# An antibody Fv against a bacterial tRNA-binding domain

The target was a bacterial tRNA-binding domain-containing protein, and the binder was an antibody Fv. All structures and outcomes here were computed, and none was tested experimentally.

Target sequence: MNKPIVEYNDFEKLEILTGTILEATENAKAKKPAYILKIDFGQKVGIKFSSAQITNYSTEELINRQVVAVCNFEKKNIAGIESEVLVLGSIEENKVILLQPDIKVKNGSPVI

Starting design: VH: EVQLQQSGPELVKPGASVKVSCKASGYIFTDYDIYWVKQNHGESLEWIAYIDPHYGRTFYNQKFQGKATVTLDKSSSTAFMHLNSLTSEDSAVYYCARSDVDGAFWGQGTLVTVSA VL: QAVVTQESALTTSPGETVTLTCRSSTGAITKTYSLNWVQEKPDHLFSGLIGVRNNRLPGVPARFSGSLTGDKAVLTITGAQTEDEAIYFCALDGVVEVVFGGGTKLTVL

Backbone model:
Amino acid sequence: MNKPIVEYNDFEKLEILTGTILEATENAKAKKPAYILKIDFGQKVGIKFSSAQITNYSTEELINRQVVAVCNFEKKNIAGIESEVLVLGSIEENKVILLQPDIKVKNGSPVI
Amino acid sequence: EVQLQQSGPELVKPGASVKVSCKASGYIFTDYDIYWVKQNHGESLEWIAYIDPHYGRTFYNQKFQGKATVTLDKSSSTAFMHLNSLTSEDSAVYYCARSDVDGAFWGQGTLVTVSA
Amino acid sequence: QAVVTQESALTTSPGETVTLTCRSSTGAITKTYSLNWVQEKPDHLFSGLIGVRNNRLPGVPARFSGSLTGDKAVLTITGAQTEDEAIYFCALDGVVEVVFGGGTKLTVL
Repeated sequence: MNKPIVEYNDFEKLEILTGTILEATENAKAKKPAYILKIDFGQKVGIKFSSAQITNYSTEELINRQVVAVCNFEKKNIAGIESEVLVLGSIEENKVILLQPDIKVKNGSPVI
Repeated sequence: EVQLQQSGPELVKPGASVKVSCKASGYIFTDYDIYWVKQNHGESLEWIAYIDPHYGRTFYNQKFQGKATVTLDKSSSTAFMHLNSLTSEDSAVYYCARSDVDGAFWGQGTLVTVSA
Repeated sequence: QAVVTQESALTTSPGETVTLTCRSSTGAITKTYSLNWVQEKPDHLFSGLIGVRNNRLPGVPARFSGSLTGDKAVLTITGAQTEDEAIYFCALDGVVEVVFGGGTKLTVL
């Protein structure tokens, strides 16, 4: 994929934070199989919700898992759920493989 | 009711470009992704590209990288696929389709014929 | 890389029950149903039949049903009719990619 070269300031515009998944439930109305995630980004940022196409994971695997998310997009209504953050992952074999810190960090920790 | 109305057939020369449109109605356009499919002479189907109207994200089948470009116009609820540098191998029927947990909804197809 | 395999052709008779199968090389469809069925009738007329949750689309006759066992999806037509003569594709709909089977030509004699 040949995206244009960007400036460092383009990267700095993104608010990328670590959070912990507290809850994962199936989004029965989503256009594709997805979970509604409740994610703790710490006291300052608080609880945020996301609709994520990660049903290759069980909900048990997801609870208390740390994730990396972009937190400063406009909120979107996805199948009746207000999705506030974009959880990041790699695409492998048509599935999302979640990103996380190698070692647990505080919720709300910035990603640089 | 959900409908995807595609633009009419195209007859073009090798080296030309074509733009296929897919106008959606009967649902909230930004709630559902659109994908594009090529039906080859042998009736086999190939996925070309996927567009997420929510974020404007696109994902292409590697085979069609550089060949196809997909875009959309939210105000007209229309998706577009642009094919460039056409050859006889690009002669096919092209479809847009909406992906949905309730099933797939297909456009009527657009015949593209590349003739010298 | 996923490969989706279907029977190339099947023949049945009006009133008979016929099953079409669809198998994915990437193994079981876990936790969600990611495979759907579409029908192609003459003049490239595509219609969705069975969605990723094995649900019938609105307007699809009750004789069509879908089921899923591991890496195998089955489309069943209970009491086939002559208008069911068509090509049936299954599609594996992942996060962004769609992988189609080769299609099964159903003849109803």

The prefixes H: and L: mark the binder's heavy and light chains, and residues without a prefix belong to the target. Numbering is sequential along each chain.

The starting design sat across a lysine-rich surface. H:Y32 and H:V101 lay against K31, while H:Y50 hydrogen-bonded to K32 and L:D93 formed a salt bridge with it. In CDR-H2, H:H54 and H:Y55 rested against K76. The backbone of CDR-L3 hydrogen-bonded to K32 and N94.

Each step was compared with the parent sequence, the best design up to that point.

## Step 1: H:H54F and H:G103N

With H:H54F and H:G103N in place, the target was predicted to be engaged better than by the starting design. Histidine had touched only K76, whereas the larger phenylalanine also covered E74 and K75. Position H:103 made no lasting contact before or after, though an indirect contribution remained possible. Both swaps were kept.

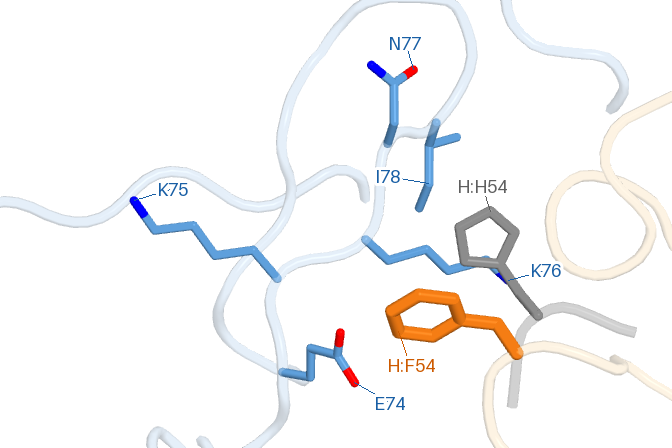
H:H54F beside E74, K75 and K76, with the old side chain gray, the new one orange and target residues blue. These views use one predicted model apiece and draw its polar contacts as dashes; only those that persist from model to model count as bonds in the text.

## Step 2: H:Y50H and L:R53S

The H:Y50H and L:R53S swaps enhanced predicted affinity. Histidine only grazed K32, which now hydrogen-bonded to H:Y35 instead. Serine gave up the arginine's faint contact with A28, and shedding a positive charge near a lysine-rich loop may have helped. Both were carried forward.

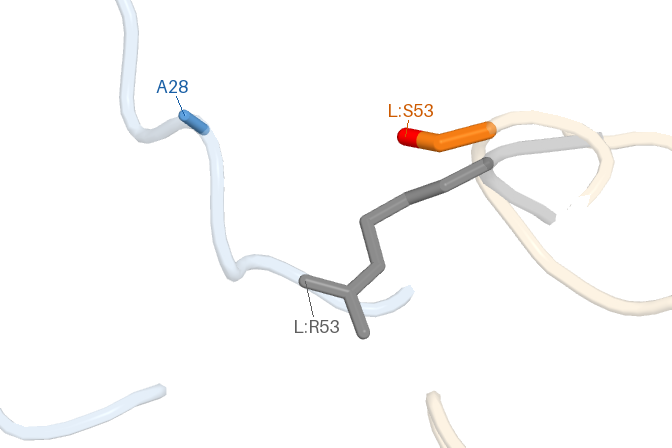
L:R53S with target residue A28.

## Step 3: L:S34A

For L:S34A, computed affinity roughly matched that of the parent sequence. Losing the hydroxyl removed a hydrogen bond to the K31 backbone, but alanine settled against K32. The exchange appeared to be even, and serine stayed.

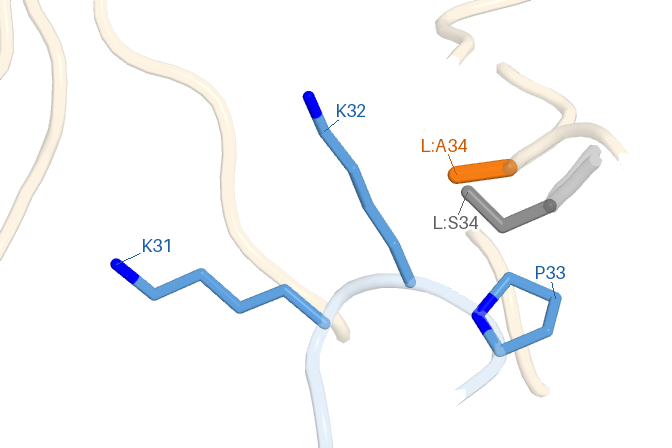
L:S34A beside K31, K32 and P33.

## Step 4: L:T32G and L:V95I

Carrying L:T32G and L:V95I, the binder engaged the target less well in the model. Isoleucine reproduced valine's contacts with Q53, N94 and V96. Glycine traded threonine's contact with N56 for a backbone hydrogen bond to N94, and L:K31 lost its backbone bond to T55. A looser CDR-L1 was one possible cause. Neither swap was kept.

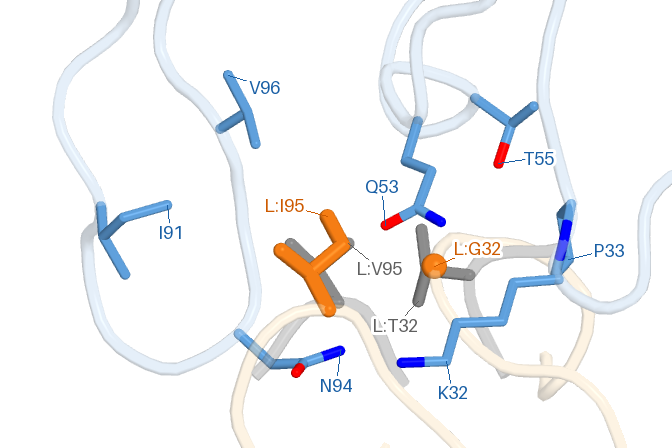
L:V95I and L:T32G near Q53, T55, N94 and V96.

## Step 5: H:F54L and L:T32H

Together, H:F54L and L:T32H reduced predicted affinity. Leucine held K76 but did not reach E74 as the ring had. Histidine at L:32 met K95 instead of N56, and the bond from L:K31 to T55 again disappeared. Either swap could have been responsible, and both were dropped.

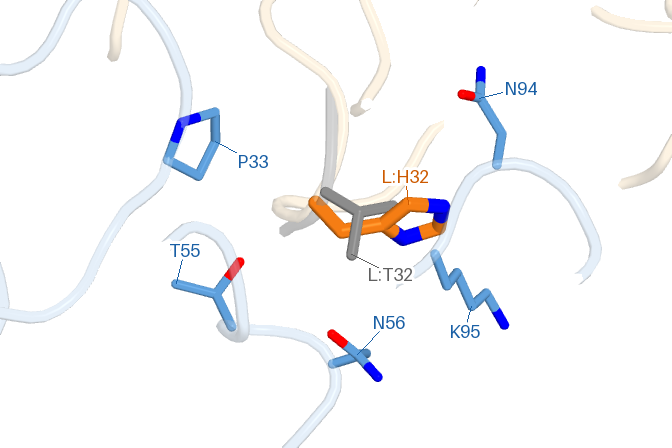
L:T32H near T55, N56 and K95.

## Step 6: L:D93G and L:V95L

In the L:D93G, L:V95L variant, expected affinity fell steeply. The model could no longer place the binder reliably, so new contacts could not be read. Glycine removed the carboxylate that had paired with K32, a plausible cause, although leucine also changed the shape presented to Q53 and V96. The parent sequence stood.

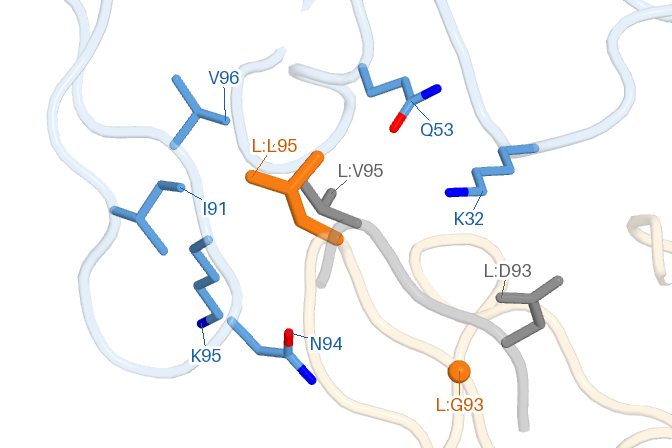
L:V95L and L:D93G near K32, Q53, N94 and V96.

## Step 7: H:H50Y and H:A104E

With H:H50Y and H:A104E, predicted engagement improved. The restored tyrosine lay against K32, which histidine had hardly reached. Position H:104 remained without a lasting contact, but K31 gained a hydrogen bond from H:S99 and a salt bridge from L:D93. Added negative charge may have suited this basic surface, though the swaps were not separated. Both entered the parent sequence.

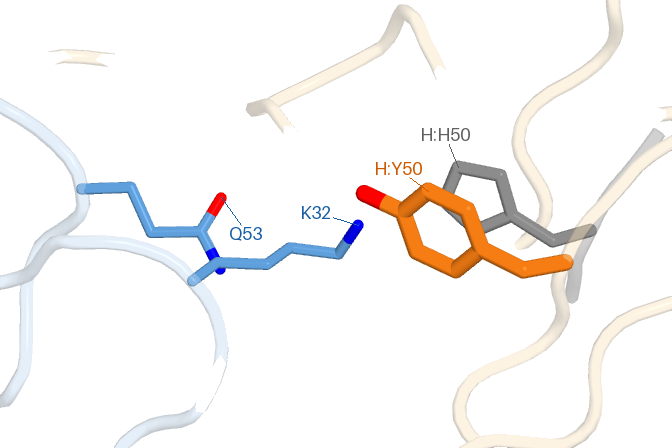
H:H50Y beside K32 and Q53.

## Step 8: H:F54H

The H:F54H swap enhanced modelled affinity. Histidine gave up contact with K75 but kept E74 and K76, and it hydrogen-bonded to the E74 backbone, which phenylalanine's ring cannot do. H:D31 also bonded to N77, and H:Y55 reached L86. The starting histidine had lacked the E74 bond, so its value probably depended on the intervening swaps. It was retained.

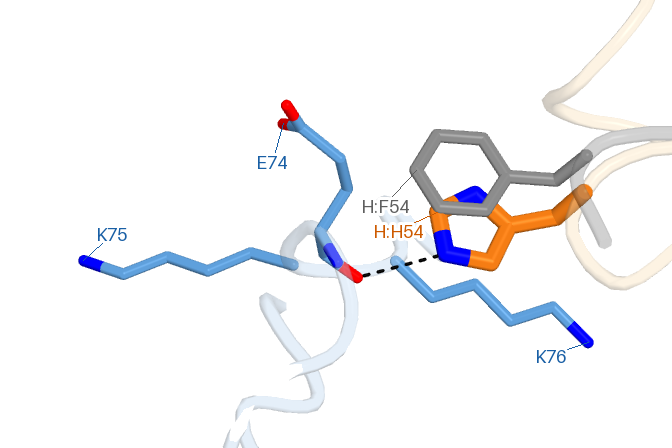
H:F54H beside E74, K75 and K76.

## Step 9: L:N36S

For L:N36S, computed affinity decreased. Asparagine had only brushed K31, and the shorter serine lost that touch. On the other chain, H:D31 let go of N77, hinting at a shift in the pose that local contacts did not explain. Asparagine stayed.

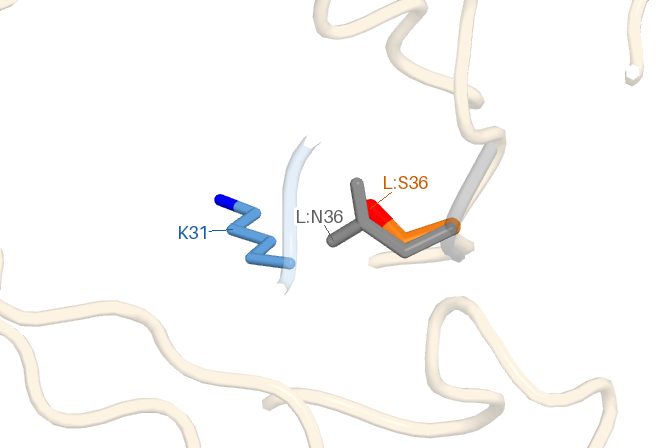
L:N36S with target residue K31.

## Step 10: H:H54Y

With H:H54Y in place, the target was predicted to be engaged less well. Tyrosine bonded to the backbone of K75 instead of E74, while the contacts of H:D31 with N77 and H:Y55 with L86 vanished. The longer side chain probably displaced its neighbors, and it was rejected.

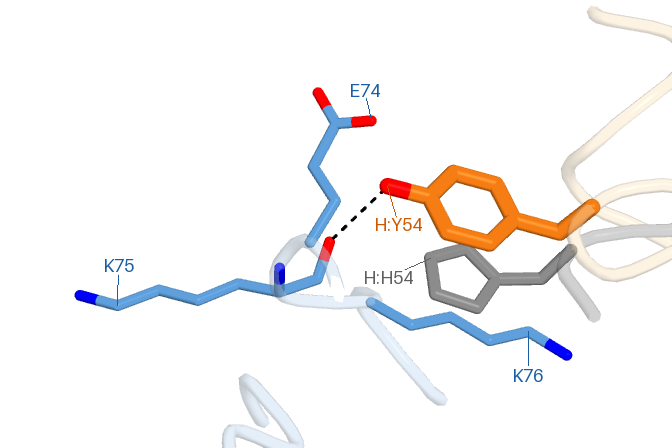
H:H54Y beside E74, K75 and K76.

## Step 11: H:H54V and H:Y55F

The H:H54V and H:Y55F swaps sharply reduced predicted affinity. Valine could not bond to E74 and lay against K76 and I78. Phenylalanine kept F73 but exchanged K76 and L86 for I78. The salt bridge from H:D52 to K76 and the N77 contacts also disappeared, suggesting that the greasier loop sat differently. Both swaps were discarded.

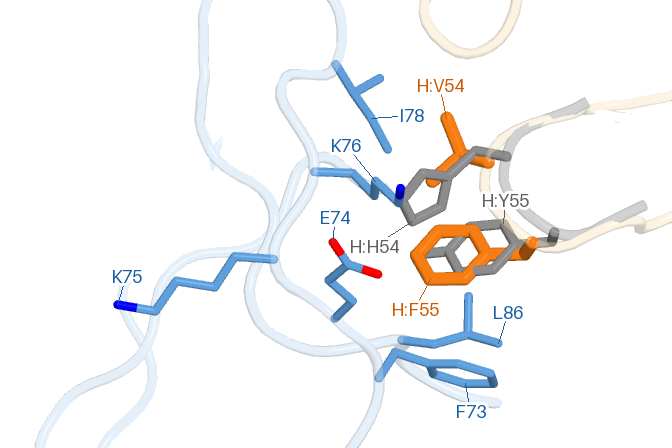
H:Y55F and H:H54V near F73, E74, K76, I78 and L86.

## Step 12: H:S99D and L:V95I

For the H:S99D, L:V95I variant, expected affinity dropped far below that of the parent sequence. Aspartate turned serine's hydrogen bond to K31 into a salt bridge, and isoleucine left V96 for Q53 and N56. Elsewhere, H:D31 lost N77 and L:K31 lost N56. The new ion pair did not rescue the combination, which was dropped.

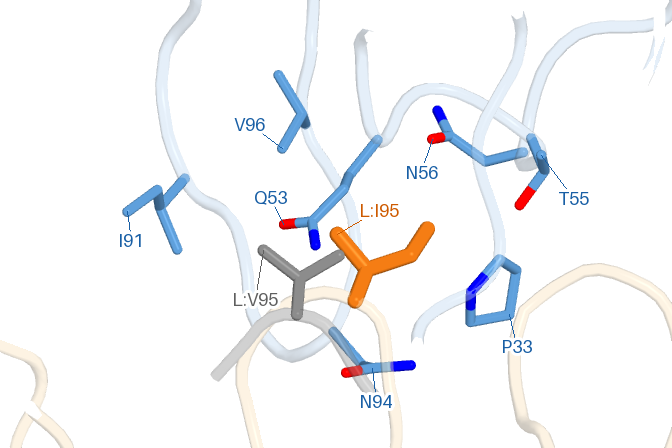
L:V95I near Q53, N56, N94 and V96.

## Step 13: H:Y55F and L:G94F

With H:Y55F and L:G94F, modelled engagement was much poorer. Without its hydroxyl, H:55 kept F73 and K76 but lost L86, and the N77 contacts went too. Phenylalanine at L:94 preserved the backbone bond to K32 and touched N94, but may have strained a loop suited to glycine. Neither was adopted.

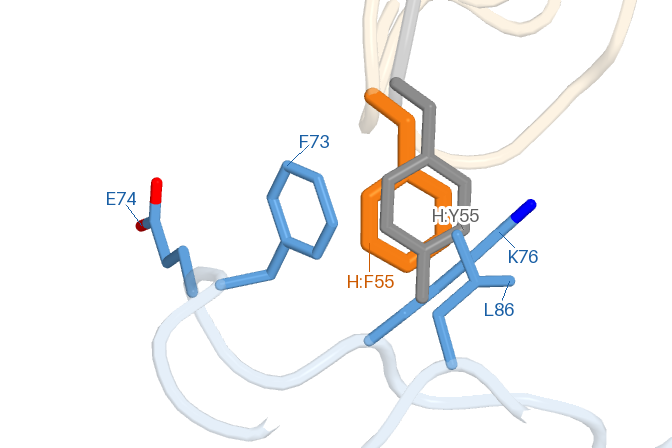
H:Y55F beside F73, K76 and L86.

## Step 14: H:Y50E

The H:Y50E swap greatly reduced predicted affinity. Glutamate formed a salt bridge with K32 in place of the ring's contact, while the N77 and L86 contacts were lost. Since L:D93 already paired with K32, another carboxylate probably offered less than an aromatic residue here. Tyrosine stayed.

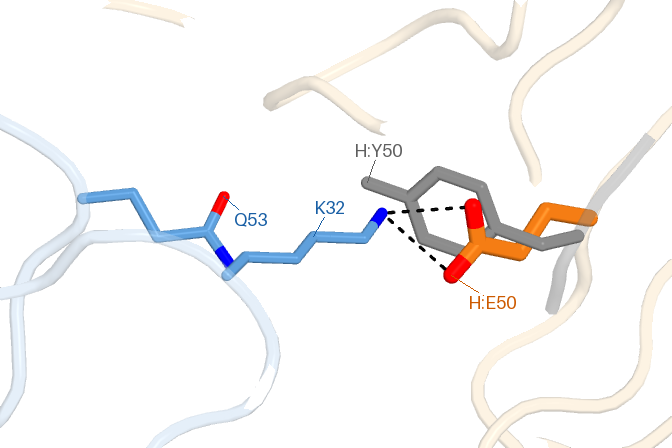
H:Y50E beside K32 and Q53.

## Step 15: H:D52Y

For H:D52Y, computed affinity decreased steeply. Tyrosine touched and hydrogen-bonded to K76 but could not replace the salt bridge. The bonds from H:H54 to E74 and H:D31 to N77 also broke, so the site appeared to need a compact, charged residue. Aspartate was retained.

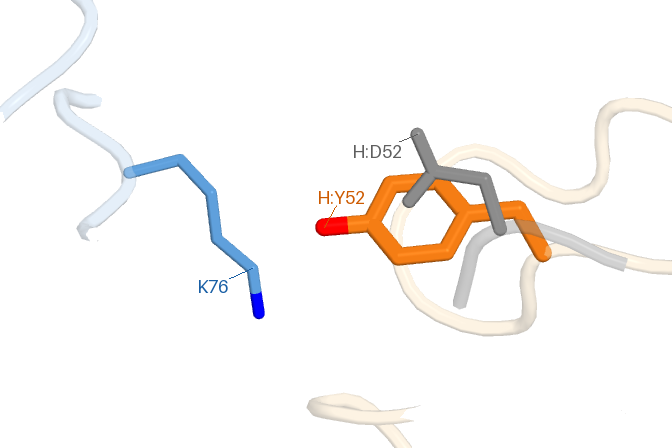
H:D52Y with target residue K76.

## Step 16: L:G94D and L:E97L

With L:G94D and L:E97L in place, predicted engagement was far weaker. Aspartate kept the backbone bond to K32 but added no contact. Leucine still touched N94, without the former backbone hydrogen bond, and H:D31 lost N77. Replacing the flexible glycine may again have been costly, but it was not tested alone. Both swaps were rejected.

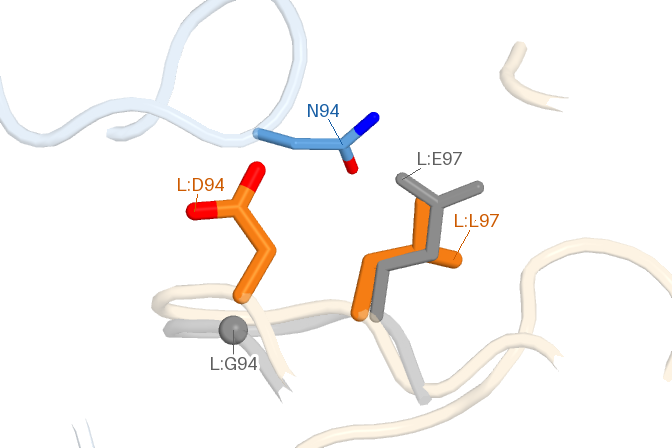
L:G94D and L:E97L with target residue N94.

## Step 17: L:V96E

The L:V96E swap enhanced predicted affinity. Glutamate preserved valine's contact with I91 and its backbone bond to N94, and added side-chain hydrogen bonds to the backbone of E93 and N94. H:F59 also met I91, although L:E97 lost its bond to N94. A carboxylate accepting bonds from the loop's amide groups probably explained the gain. The swap was carried forward.

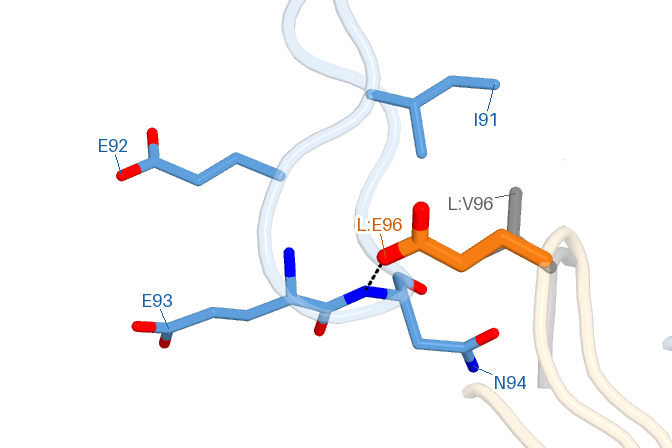
L:V96E beside I91, E93 and N94.

## Step 18: L:Y33Q and L:S34T

For the L:Y33Q, L:S34T variant, expected affinity fell sharply. Threonine kept serine's contacts with K31 and P33. Glutamine only skimmed P33 and N94, where tyrosine had lain against N94, and L:T32 lost its backbone bond to that residue. Loss of the ring seemed the likelier cause, though it was not isolated. Neither swap was kept.

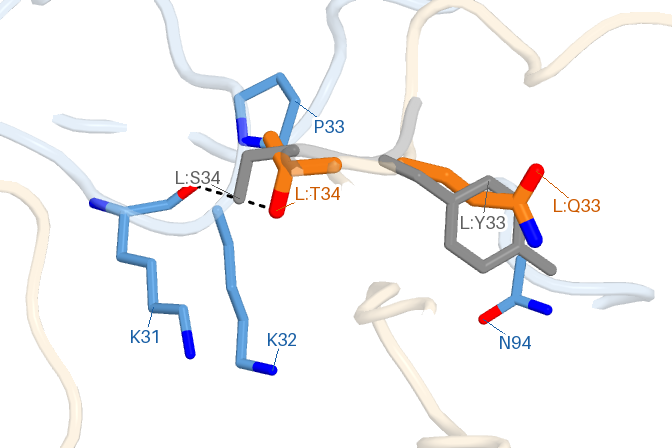
L:S34T and L:Y33Q near K31, P33 and N94.

## The final design

The best design came from step 17. It had a confidently modelled interface and was predicted to bind far better than the start. Because H:Y50 and H:H54 had been restored, it differed only by H:G103N, H:A104E, L:R53S and L:V96E. Of these positions, only L:96 made lasting contact with the target.

Final design: VH: EVQLQQSGPELVKPGASVKVSCKASGYIFTDYDIYWVKQNHGESLEWIAYIDPHYGRTFYNQKFQGKATVTLDKSSSTAFMHLNSLTSEDSAVYYCARSDVDNEFWGQGTLVTVSA VL: QAVVTQESALTTSPGETVTLTCRSSTGAITKTYSLNWVQEKPDHLFSGLIGVSNNRLPGVPARFSGSLTGDKAVLTITGAQTEDEAIYFCALDGVEEVVFGGGTKLTVL

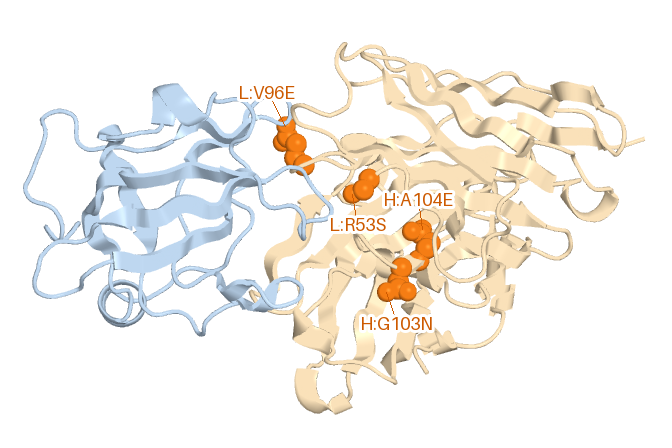
The final complex, with the target pale blue, the binder pale orange and side chains that differ from the start as orange spheres.

## What the target wanted from a binder

Around K31 and K32, the predictions favored a mixture of charge, hydroxyl groups and rings. L:D93 paired with both lysines, H:S99 and H:Y35 supplied hydrogen bonds, and H:Y50 covered K32.

From F73 to N77, they favored aspartate at H:52 for K76, histidine at H:54 for the E74 backbone and tyrosine at H:55 against F73 and L86. The bond from H:D31 to N77 was lost in many poorer variants, even after distant swaps.

Around N94, they favored glutamate at L:96 to bond to the target's backbone. Designs also fared better with L:T32, L:Y33, L:G94 and L:V95 intact, although these were only ever changed alongside other residues.

The predictions argued against giving up the salt bridges of H:D52 and L:D93, against larger side chains at L:94 and L:95, and against adding acids simply because a lysine was near. Variants that gained salt bridges at H:50 or H:99 had far lower predicted affinity.